Scientist: What surface does this minibinder cover on its target, a DUF2505 domain-containing protein?

The target sequence is: MKTNMRSEMKFQEDYAYPAAFDRIWQMYQDPDYTVKRLAAAHLDDAQVQVKGDDSKFRVEVSALIPASDLPSVAQRFVKSDVQVTLVEEWTRSGTDAATGTSQIVAKGAPVSFTSQSTLTGAGNETQRSMSGDVKVSIPLVGGRIEKEAVKYVPRLVQGELDASSVWLEQHA

The 76-residue starting binder is: GEEDFLEFIEDLKEYGEKYGFFMQFLLIILFIASYLEEKEEDDEDEEEIKEEAEEILDKLFKVMRKLMDKYDKKNQ

Folding the sequences together gives this model.
Amino acid sequence: MKTNMRSEMKFQEDYAYPAAFDRIWQMYQDPDYTVKRLAAAHLDDAQVQVKGDDSKFRVEVSALIPASDLPSVAQRFVKSDVQVTLVEEWTRSGTDAATGTSQIVAKGAPVSFTSQSTLTGAGNETQRSMSGDVKVSIPLVGGRIEKEAVKYVPRLVQGELDASSVWLEQHA
Amino acid sequence: GEEDFLEFIEDLKEYGEKYGFFMQFLLIILFIASYLEEKEEDDEDEEEIKEEAEEILDKLFKVMRKLMDKYDKKNQ
Repeated sequence: MKTNMRSEMKFQEDYAYPAAFDRIWQMYQDPDYTVKRLAAAHLDDAQVQVKGDDSKFRVEVSALIPASDLPSVAQRFVKSDVQVTLVEEWTRSGTDAATGTSQIVAKGAPVSFTSQSTLTGAGNETQRSMSGDVKVSIPLVGGRIEKEAVKYVPRLVQGELDASSVWLEQHA
Repeated sequence: GEEDFLEFIEDLKEYGEKYGFFMQFLLIILFIASYLEEKEEDDEDEEEIKEEAEEILDKLFKVMRKLMDKYDKKNQ
């Protein structure tokens, strides 16, 4: 029996914000930051909610891509509008430390992105260490797609940094 | 078929001007999933199907990388 199980492709990113921990922690709780981050990823019409408080909060994103906006060939394979969801949970673990998780799924597509992160402040700098995986559950070639996709994780990071620069300037 | 693939390539090029790599990957995933479903119904050799699918993906990823290079130059 040939296995149809797909491998996942792991990634690791380490990056820093030029701001103290409390500024980044405030930024992560501000829905406007998430809107900017999503706009950098070309998801402009997403609905964003942030729930919780300074000790623990959850970011919920929902973006609906109408089937009529997809190319005609792709419309053959979707039975309805494509819904993309992002859920992030952040927990403060110390005065200048936090941990978080993130999950992106597209309903009706065999793809998911998950990550775990630590956030650590030191003076006027906050460092993030993010590790995660991309899973594409397509027979025969899911791993090939995963391998290509992880090459774009640094672009996601740069988009977050760009959005953060805008937010930090606006909240100087 | 072949006509669908060529049409998809043209659509992907147009989408790249408007959408980022996330949507491009989603579209590629949907296309290749459909391609493989069609091939499973044809009862073809699994290794040959894999090689064909990988060749298709290589062509689509090449288009995607060119679109990203164009996007990077636009935002300089």

Colleague: Its three helices cover a largely hydrophobic patch of loops, strands and helices, with charged residues along the edges. The structures and binding changes described here are all computed, not measured.

Scientist: Call the best design so far the incumbent. If it acquires I29->M in helix 2, which way does binding move?

Colleague: Probably nowhere; the prediction stays flat. I29 lies against target P110, V111, V136, I138 and I145. Methionine, also hydrophobic, keeps all but P110. The starting design remains the incumbent.

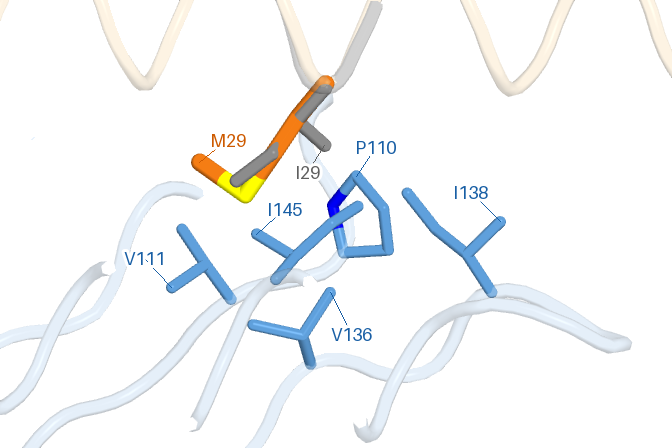
I29->M beside target P110, V111, V136, I138 and I145, with the old side chain gray, the new one orange and target residues blue. Throughout, dashed lines are the polar contacts of just the one model drawn; the text follows the consensus of the predictions, so the two can differ.

Scientist: Does binding get worse or better with E7->A and E54->D?

Colleague: Most likely neither, by prediction. In helix 1, alanine gives up most of the contact with target V73. In helix 3, E54 only grazes target V141, whereas aspartate forms a salt bridge with target R144. Loss and gain may cancel, and neither substitution is kept.

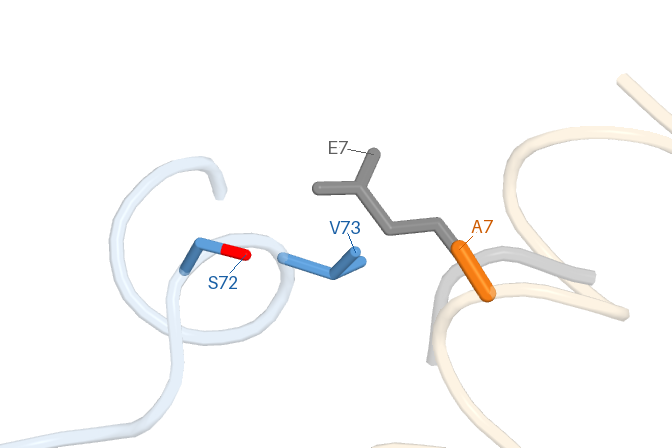
E7->A beside target S72 and V73.

Scientist: Is the mutant with L36->V and E40->F, both in helix 2, worse at binding than the incumbent?

Colleague: No, it is predicted to be better. L36 only skims the target loop from I138 to V141, while valine settles against I138. E40 has no lasting contact, but phenylalanine covers target P139 and L140. Binder A33 and A53 also meet the loop, though I29 loses target I138. Burying this greasy loop plausibly helps, but neither substitution can take the credit alone. Both carry forward.

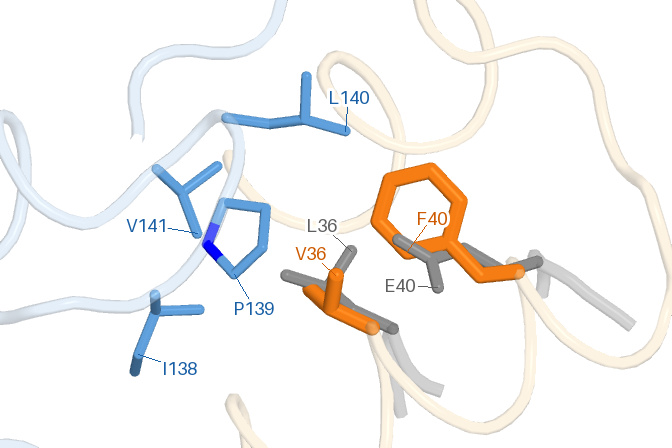
L36->V and E40->F beside target I138, P139, L140 and V141.

Scientist: Tighter or looser binding after L30->F in helix 2?

Colleague: Neither, really, in the model. The ring keeps leucine's contacts with target V78 and A109 and reaches V82, while binder I29 loses target V136. There seems to be room for bulk but no reward, so L30 stays.

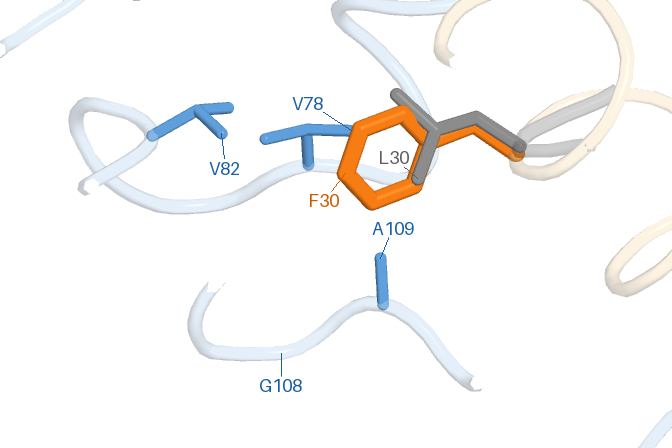
L30->F beside target V78, V82, G108 and A109.

Scientist: Suppose the incumbent acquires L26->R in helix 2 and I49->V in helix 3. Where does binding go?

Colleague: Downward, the prediction says. Arginine keeps leucine's contact with target V82 and adds I65, but brings a charge among hydrophobic side chains, a likely cost. Valine still meets target L140, as isoleucine does. Binder F21, I29 and I32 also lose contacts, so the cause is not isolated. Both substitutions are dropped.

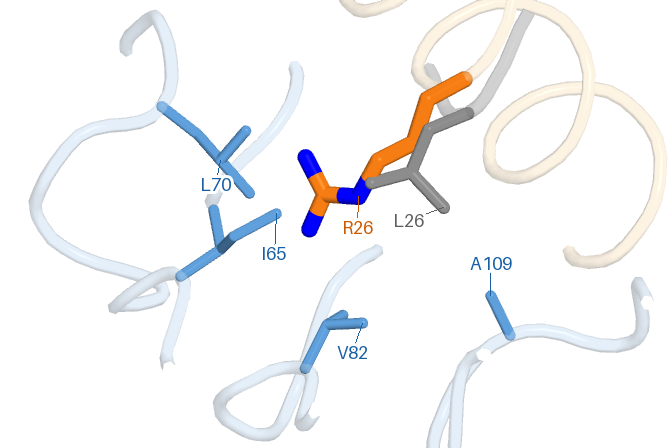
L26->R beside target I65, L70, V82 and A109.

Scientist: Is binding worse or better with F21->V and F25->W in helix 2?

Colleague: Neither is expected. F21 rests on target Y152, R155 and L156, and valine no longer reaches L156. Tryptophan keeps F25's contacts with target E148, A149 and Y152 and adds I145, which binder F61 loses. The packing looks redistributed, and the incumbent stands.

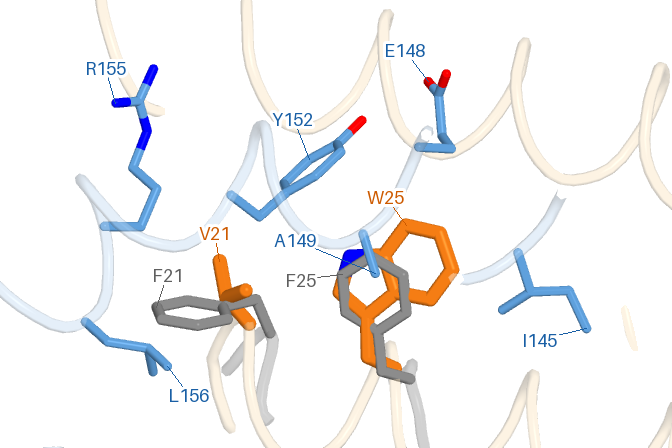
F21->V and F25->W beside target I145, E148, A149, Y152, R155 and L156.

Scientist: Does the mutant with D11->L and S34->W bind worse than the incumbent?

Colleague: No, it is modelled as equivalent. In helix 1, D11 touches target P71 and hydrogen-bonds to the V73 backbone. Leucine trades that bond for nonpolar contact across target P71, V73 and A74, perhaps an even exchange. In helix 2, tryptophan meets target F77 just as serine does. Neither is kept.

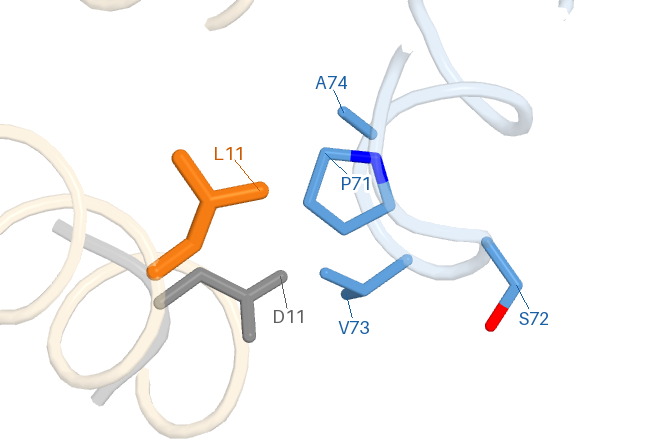
D11->L beside target P71, S72, V73 and A74.

Scientist: Tighter or looser after S34->A alone?

Colleague: Neither, as computed. Alanine still touches target F77, which suggests the serine hydroxyl contributes little. S34 stays.

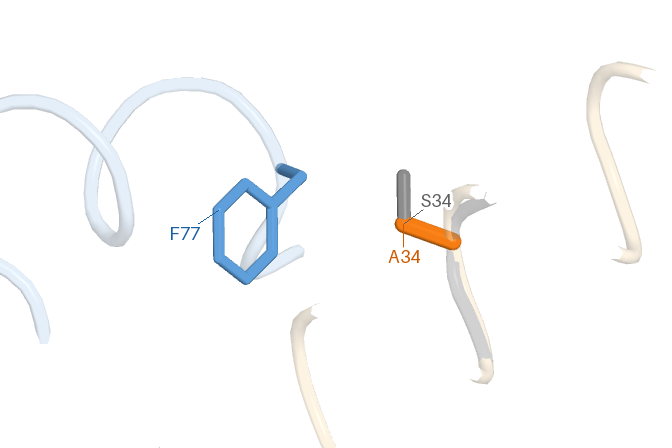
S34->A beside target F77.

Scientist: If the incumbent takes F25->W and L30->V, which way does binding move?

Colleague: Predicted binding stays level. Tryptophan again adds target I145 as binder F61 loses it, and valine preserves leucine's contacts with target V78 and A109. Position 30 appears to accept hydrophobic side chains of several sizes. The incumbent is unchanged.

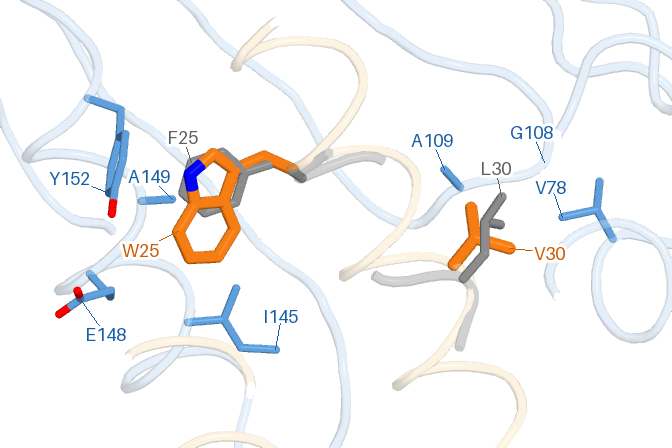
F25->W and L30->V beside target V78, A109, I145, E148, A149 and Y152.

Scientist: Does K18->E in helix 1 make binding worse or better?

Colleague: Better, most likely, according to the prediction. The contacts do not explain it: lysine and glutamate both merely brush target H42, while binder Y15 loses target P71 and binder S34 loses target F77. The charge reversal might improve longer-range electrostatics, but that is conjecture. E18 joins the incumbent.

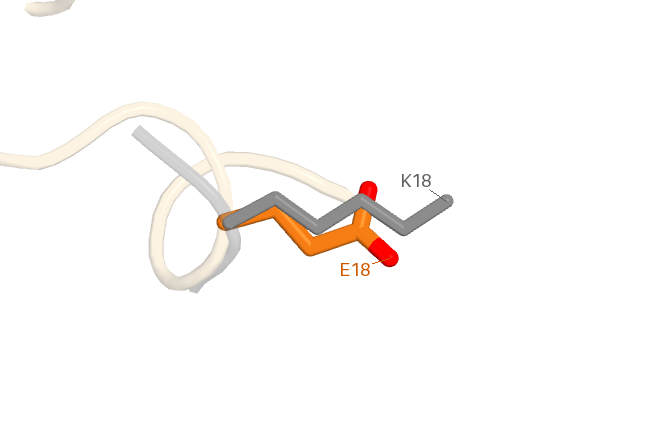
K18->E, with no target residue near enough to be drawn.

Scientist: Is the mutant with E17->P in helix 1 and A33->Y in helix 2 a worse binder?

Colleague: Yes, it is predicted to be far worse, and its position on the target cannot be modelled reliably. In the incumbent, E17 has no stable target contact and A33 sits against target I138. Proline could break helix 1, tyrosine could crowd the target loop, or both could happen. Neither is kept.

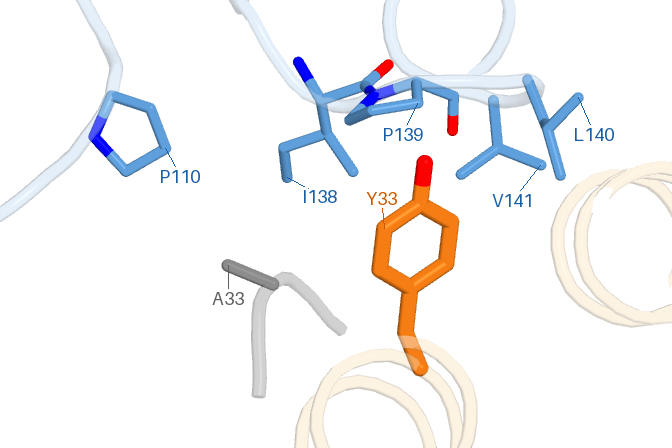
A33->Y, with the mutant laid onto the incumbent's pose, beside target P110, I138, P139, L140 and V141.

Scientist: Tighter or looser after L30->F, now that E18 is present?

Colleague: Again neither, in the model. Here leucine touches target F77, V78 and A109, and phenylalanine adds V82 and G108. Binder L26 loses target V82, so the ring may simply take over a neighbor's contact. L30 stays.

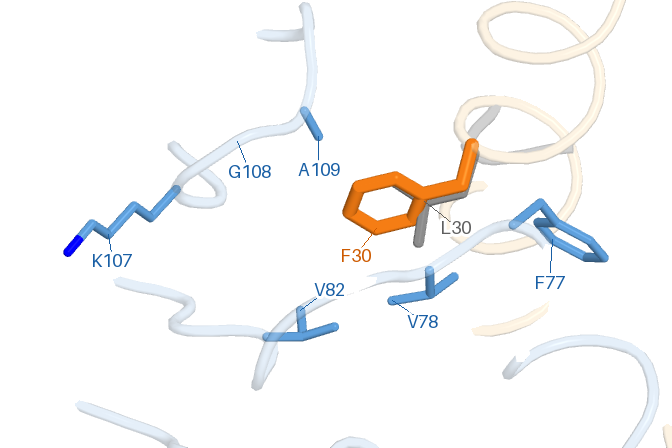
L30->F beside target F77, V78, V82, K107, G108 and A109.

Scientist: Where would binding go with A33->L and, in helix 3, R65->M?

Colleague: Sharply downward, by prediction, with no trustworthy bound arrangement. Methionine cannot make R65's salt bridge with target E148, though it also removes a like charge near target R144. Leucine adds bulk where alanine meets target I138. Both mutants that enlarge A33 fare badly, which suggests tight space there, but neither isolates it. The incumbent stands.

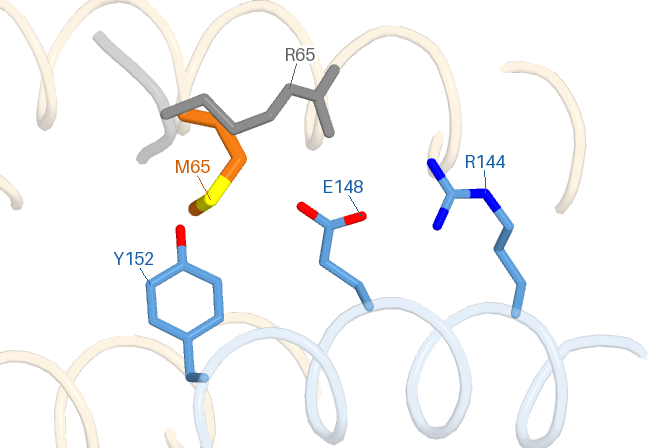
R65->M, with the mutant laid onto the incumbent's pose, beside target R144, E148 and Y152.

Scientist: Is binding worse or better with F25->M?

Colleague: Most likely neither, as computed. Methionine meets target E148, A149 and Y152 just as phenylalanine does, so an aromatic ring seems optional here. F25 is retained.

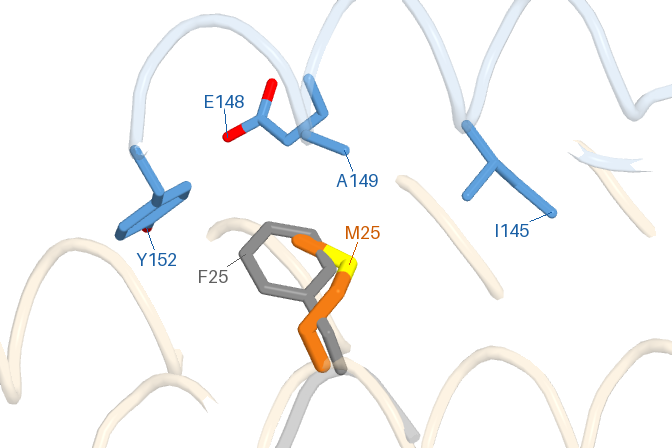
F25->M beside target I145, E148, A149 and Y152.

Scientist: Is the mutant with F21->M and, in helix 3, M64->F worse than the incumbent?

Colleague: Yes, its predicted binding is worse. Position 21 still meets target Y152, R155 and L156, and position 64 still meets Y152. However, binder F25 shifts from target Y152 to I145, and binder L26 and L57 lose contacts. Swapping ring and flexible chain may disturb the fit around that tyrosine. Both are dropped.

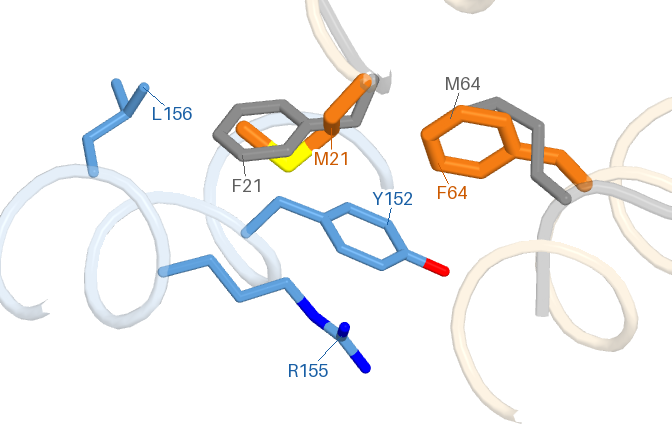
F21->M and M64->F beside target Y152, R155 and L156.

Scientist: Tighter or looser after F21->K and E54->M?

Colleague: Looser, in the model. Lysine keeps target Y152 but loses R155 and L156. Methionine gains firmer contact than glutamate, reaching target V141 and R144. Replacing a hydrophobic ring with a positive charge near target R155 seems the likelier cost, though the substitutions come together. Neither carries forward.

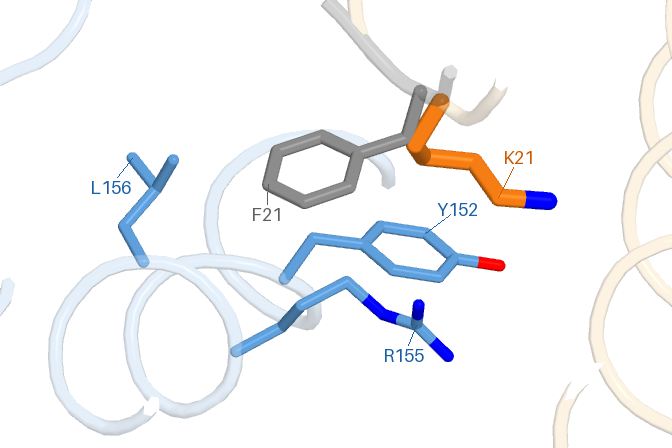
F21->K beside target Y152, R155 and L156.

Scientist: If the incumbent acquires E7->A and F40->L, which way does binding move?

Colleague: Probably nowhere; it is predicted to hold steady. Alanine loses E7's salt bridge with target R76 and most of its contact with V73. Leucine keeps F40's contact with target P139 but not L140. Those interactions appear dispensable, but the incumbent stays.

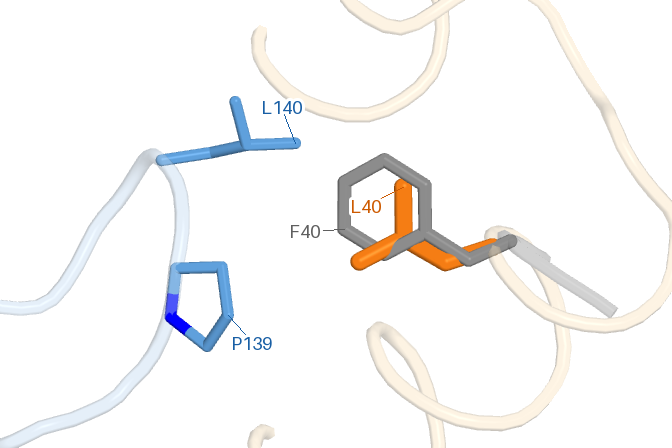
F40->L beside target P139 and L140.

Scientist: Does binding get worse or better with E46->D and F61->R, both in helix 3?

Colleague: Far worse, by prediction. F61 lies across target R144, I145 and E148. Arginine keeps E148 but loses I145 and puts a positive charge beside target R144, while binder L57 loses target V141. Aspartate actually meets target L140 more closely than E46 does, so lost packing and repulsion at 61 are the more plausible cause. Both are dropped.

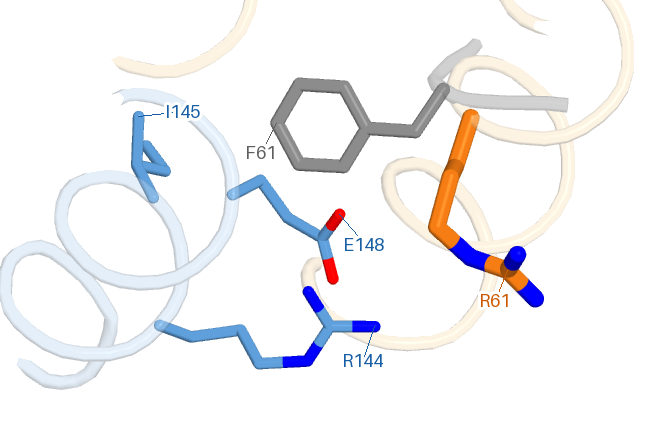
F61->R beside target R144, I145 and E148.

Scientist: Which design is best overall?

Colleague: The one carrying K18->E, L36->V and E40->F. It is predicted to bind better than the start, with a confidently modelled interface.

Its sequence is: GEEDFLEFIEDLKEYGEEYGFFMQFLLIILFIASYVEEKFEDDEDEEEIKEEAEEILDKLFKVMRKLMDKYDKKNQ

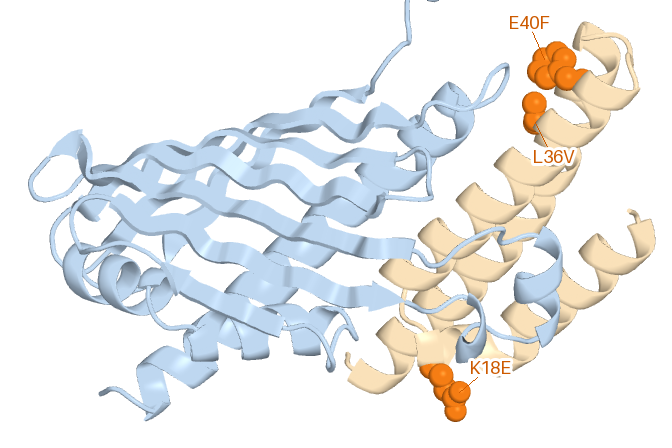
The final complex, with the target pale blue, the binder pale orange and the side chains from K18->E, L36->V and E40->F as orange spheres.

Scientist: What does this target want from a binder?

Colleague: The predictions favor a hydrophobic face on helix 2, backed by helix 3. Binder F21, F25, M64 and M68 gather around target Y152, and binder I29, L57 and F61 cover target I145. The target loop from I138 to V141 suits nonpolar cover from binder V36 and F40, alongside I32, A33, I49 and A53. Binder positions 25, 29, 30 and 40 tolerate other hydrophobic side chains.

At the edges, binder D4, D58 and D72 pair with target R76, R144 and R155, and binder R65 with target E148. Glutamate is favored over lysine at binder position 18, for unclear reasons.

The predictions disfavor mutants with positive charge at binder positions 21, 26 or 61, bulk at 33, proline within helix 1, or the residues at 21 and 64 swapped. Each of those warnings rests on paired substitutions, so blame on any single one remains an inference.